The target was a hydrogenase maturation protease from Nitrospinaceae.

Target sequence: MNQLTNHMTQGIFIVGVGNQYRHDDGAGLEVVRRIKKLREDIECVEQSGEGVQLMDTWKERNHVILIDAVSSSKAPGTLHCINANKEPLPKNWFSCSTHNFGVAEAVEMSNVMDTLPVTLQIFGIEGNCFDPGEGLTPEVEQAVNRVVEQIQSIVDGEQ

Starting minibinder: EEEEEEEFTEEELEFMKEFEEELKEKLAKLLKEMGGKISKRLLKKIKKKKDKFIKIAARIKNPEIREEQKDIFIENVRQLIEEDAKKQ

Every structure and binding outcome described here was predicted by computation, not measured.

The first variant carried K55→R, in the binder's second helix, where the lysine had no consistent contact with the target. The predicted effect on affinity was detrimental. The model could not place this variant reliably, and with no contact at K55 to lose, the decline had no evident explanation.

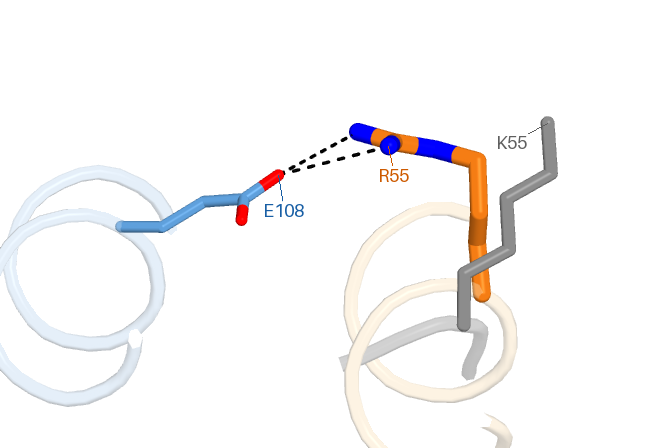
K55→R near target E108, with the old side chain in gray, the new one in orange and target residues in blue. Dashes in these pictures mark polar contacts in a single prediction; only those that persist from model to model count as bonds in the text.

K49→I, in the same helix, replaced a lysine that hydrogen-bonded to the backbone of target V112 and formed a salt bridge with target D114. Modelled with the target, the variant appeared to be a much weaker binder, and its position was uncertain. Isoleucine has neither a charge nor a side-chain hydrogen-bond donor, so it presumably gave up both interactions.

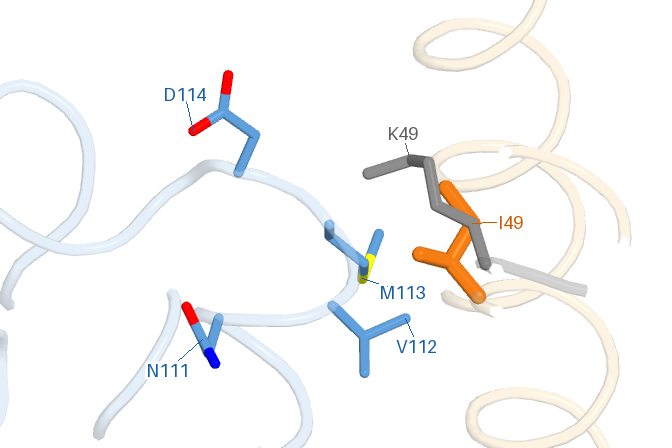
K49→I beside target N111, V112, M113 and D114.

K49→Q put a neutral amide in place of the same lysine, the partner of target V112 and D114. Affinity was expected to fall sharply, and no dependable binding mode emerged. Glutamine can donate a hydrogen bond but is shorter and uncharged, which suggested that polarity alone was not enough here.

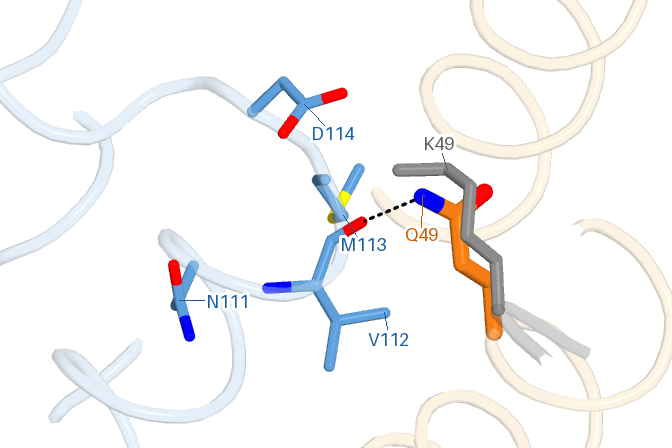
K49→Q with target residues N111 through D114.

F53→K changed a second-helix phenylalanine that rested against target M109 and M113. Predicted binding came out far weaker than for the incumbent, still the starting design, and the arrangement of the complex was unresolved. Methionines offer a pliable, nonpolar surface that suits an aromatic ring, and burying a charge there was probably costly.

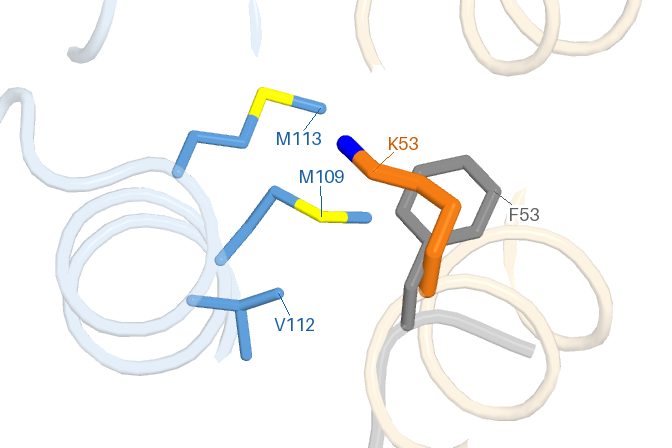
F53→K, overlaid on the incumbent's pose, with target M109, V112 and M113.

F53→S exchanged the ring lying on those two target methionines for a small hydroxyl side chain. With serine in place, modelled binding was weaker than the incumbent's, though the drop was smaller than with lysine. The variant could not be positioned with confidence. Serine likely left most of the ring's space unfilled.

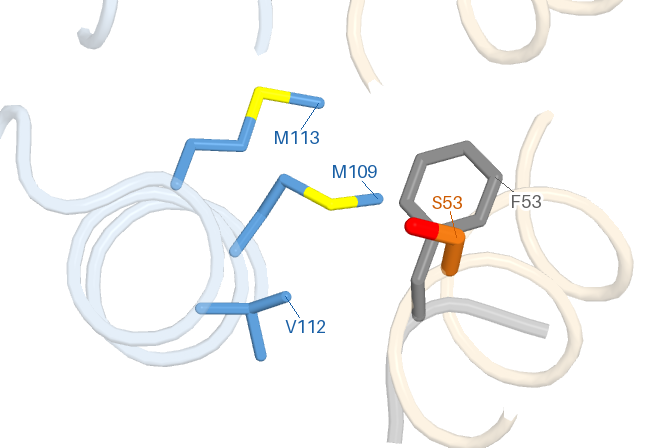
F53→S, superimposed on the incumbent's pose, near target M109, V112 and M113.

F53→E introduced an acid where the ring had met target M109 and M113. The computed effect on affinity was strongly detrimental, again without a trustworthy pose. Together with the lysine result, this suggested that the patch accepted neither sign of charge.

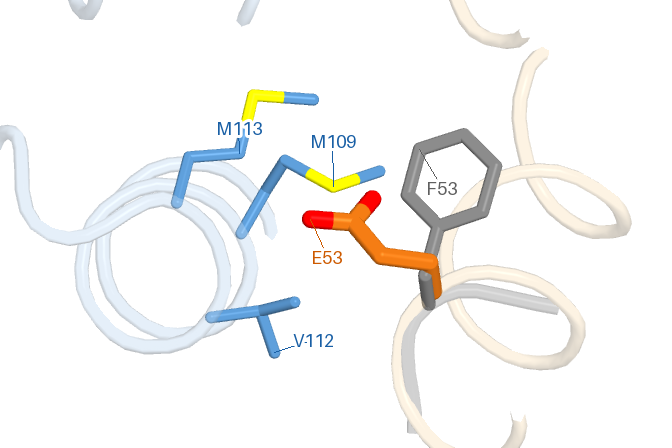
F53→E, laid onto the incumbent's pose, facing target M109, V112 and M113.

F53→V kept the side chain facing the target methionines nonpolar but made it smaller. In the model this variant was a far weaker binder, with no settled placement. Hydrophobicity alone seemed insufficient, perhaps because a short, branched side chain could not span M109 and M113.

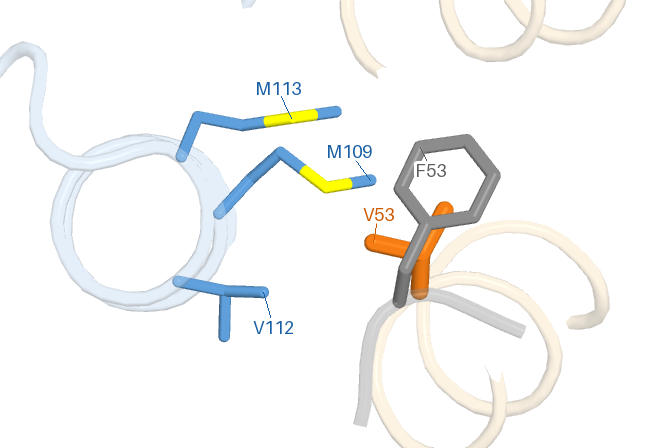
F53→V with target M109, V112 and M113.

F53→H offered target M109 and M113 a different aromatic ring. Affinity was predicted to decrease steeply, and the binding geometry was uncertain. Histidine is smaller and more polar than phenylalanine, and its nitrogens would probably have found poor hydrogen-bond partners on this surface.

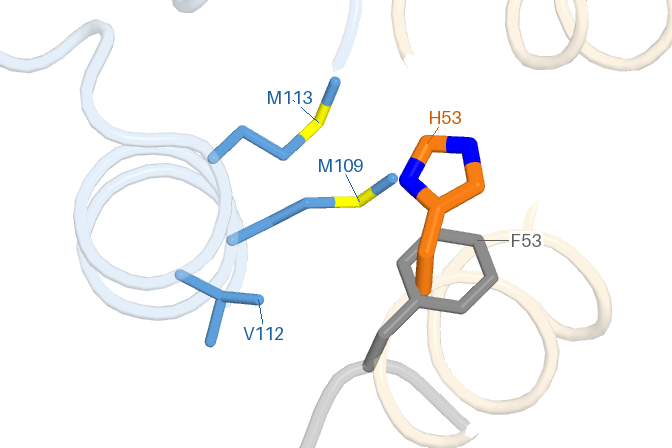
F53→H next to target M109, V112 and M113.

K49→Y returned to the lysine that engaged the target's V112 backbone and D114 carboxylate. Computed binding came out much weaker than for the incumbent, and the model found no convincing pose. Tyrosine has length and a hydroxyl but no positive charge. That charge was missing from every replacement tried here, making its loss the simplest shared explanation.

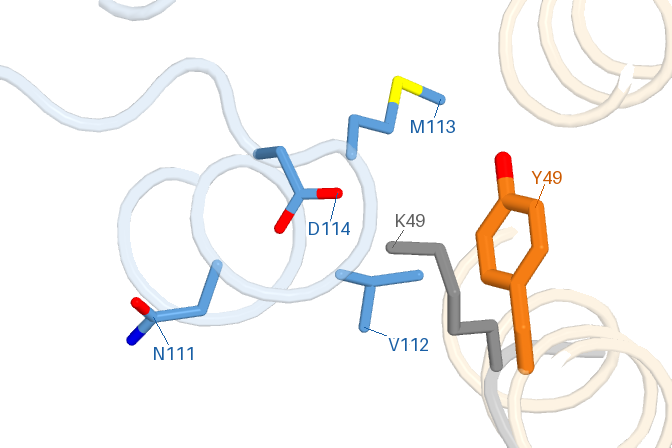
K49→Y, overlaid on the incumbent's pose, with target N111 through D114.

F53→M substituted a long, flexible, nonpolar chain for the ring against target M109 and M113. With methionine in place, predicted binding was far weaker than the incumbent's. No reliable contacts could be read, but the result suggested that the ring's broad, rigid face mattered as well as its nonpolar character.

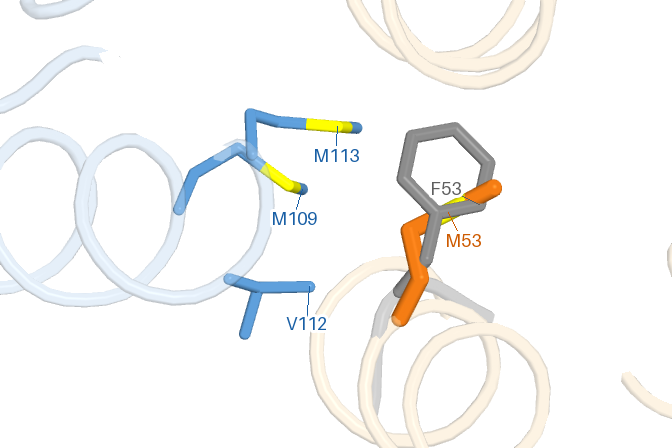
F53→M alongside target M109, V112 and M113.

R59→L, toward the end of the binder's second helix, removed an arginine that formed a salt bridge with target E108. The predicted effect on affinity was beneficial, and this variant became the incumbent. L59 lay against target E105, presumably along the nonpolar part of its side chain. An exposed salt bridge often yields little, since both charges are already well solvated, and a compact leucine may have gained more by covering surface.

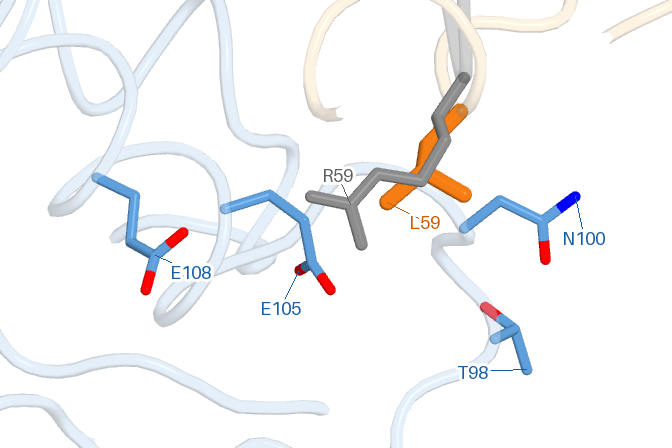
R59→L among target T98, N100, E105 and E108.

I56→L, added to the design carrying L59, altered a second-helix residue that touched target F101, E108 and M109. Modelled in the complex, the variant appeared to be a much stronger binder, and it took over as the incumbent. L56 kept E108 and M109 and traded F101 for E105. Nearby, binder L59 picked up target H99 and F101, while binder I60 reached target V52. Leucine branches farther from the backbone than isoleucine and favors helices more, so it may have let this whole stretch seat more closely.

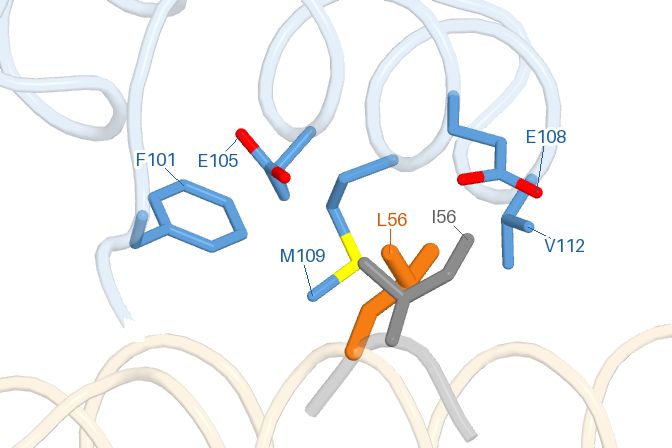
I56→L surrounded by target F101, E105, E108, M109 and V112.

E83→R reversed a charge in the binder's third helix, at a position with no persistent target contact. Affinity was expected to stay about where it was, and the incumbent, with L56 and L59, was retained. R83 did not engage the target either, so its charge probably had little bearing on the interface.

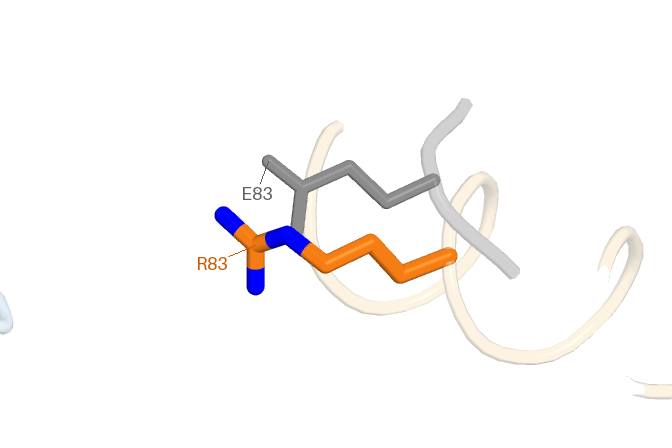
E83→R, with no target residue close enough to be drawn.

F53→M was then tried on this incumbent, whose phenylalanine still contacted target M109 and M113. Predicted binding came out weaker, and the mutation was dropped. This time the contacts could be read: M53 touched M109, V112 and M113, but binder L59 lost target H99. The newer interface seemed to tolerate methionine better than the original had, yet reaching an extra neighbor apparently did not replace the ring's fit.

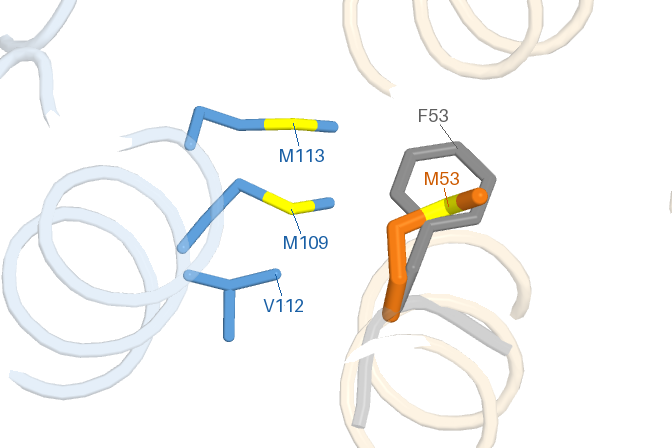
F53→M in the L56/L59 background, with target M109, V112 and M113.

Q69→M changed a third-helix glutamine that only grazed target V52, M55 and M113. With this mutation in place, computed binding was weaker than for the incumbent, which stood. M69 settled against M55 and M113, but binder F73 lost target M113 and binder L59 lost target H99. The methionine may have competed with F73 and shifted the binder enough to loosen contacts farther away.

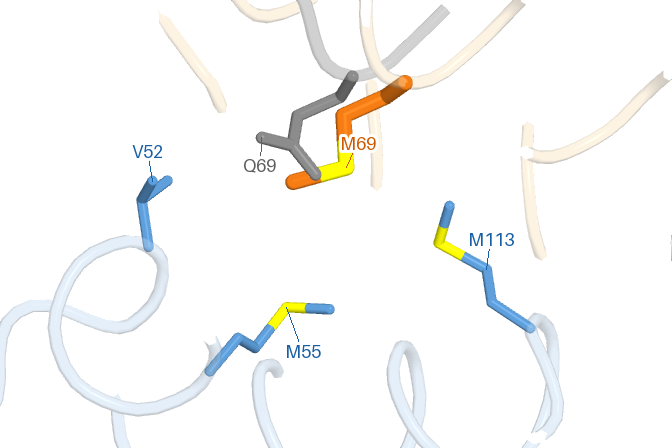
Q69→M facing target V52, M55 and M113.

K55→R was revisited in the L56/L59 background, where the lysine still had no lasting target contact. No appreciable effect on affinity was predicted, and the incumbent was kept. R55 formed a salt bridge with target E108 but also came close to the positive charge of target K91, so attraction and repulsion may have cancelled.

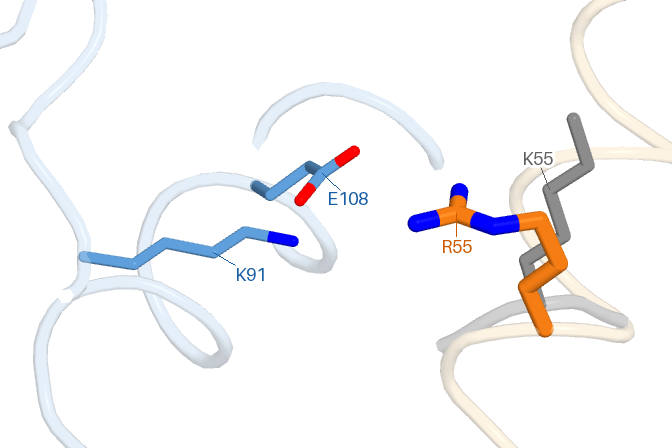
K55→R near target K91 and E108.

The best design overall carried I56→L/R59→L. It was predicted to bind far better than the starting design, through a confidently modelled interface.

Its sequence: EEEEEEEFTEEELEFMKEFEEELKEKLAKLLKEMGGKISKRLLKKIKKKKDKFIKLAALIKNPEIREEQKDIFIENVRQLIEEDAKKQ

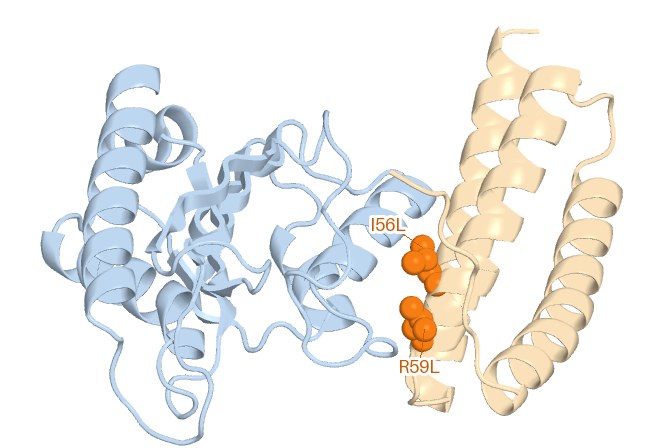
The whole final complex, with the target in pale blue, the binder in pale orange and the side chains that differ from the start as orange spheres.

The predictions favored a binder that covered the target surface from E105 to M113 with well-fitted nonpolar side chains and held target D114 with a positive charge. Binder K49 supplied that charge and a hydrogen bond to the V112 backbone, while F53 supplied a large, nonpolar ring against M109 and M113. Every substitution tried at either position lowered predicted binding. Leucine was preferred at binder position 56, against target E105, E108 and M109, and at 59, where it ended up against H99 and F101. The gain from L56 was seen only with L59 already present.

Other contacts in the final model went untested. Binder I60 met target V52 and F101, I65 met V52, and K52, I72 and F73 covered V112 and M113 between them. Binder N76 lay against M113 and hydrogen-bonded to its backbone and to D114. Near the binder's N-terminus, E4 paired with target K91 and E12 hydrogen-bonded to target H99.

The predictions argued against neutralizing binder position 49, against charged, polar, smaller or more flexible side chains at 53, and against methionine at 69, where new contacts came with the loss of existing ones. A salt bridge to target E108 offered no predicted advantage from either 55 or 59. What the models favored along that part of the target was close nonpolar fit, even beside acidic residues.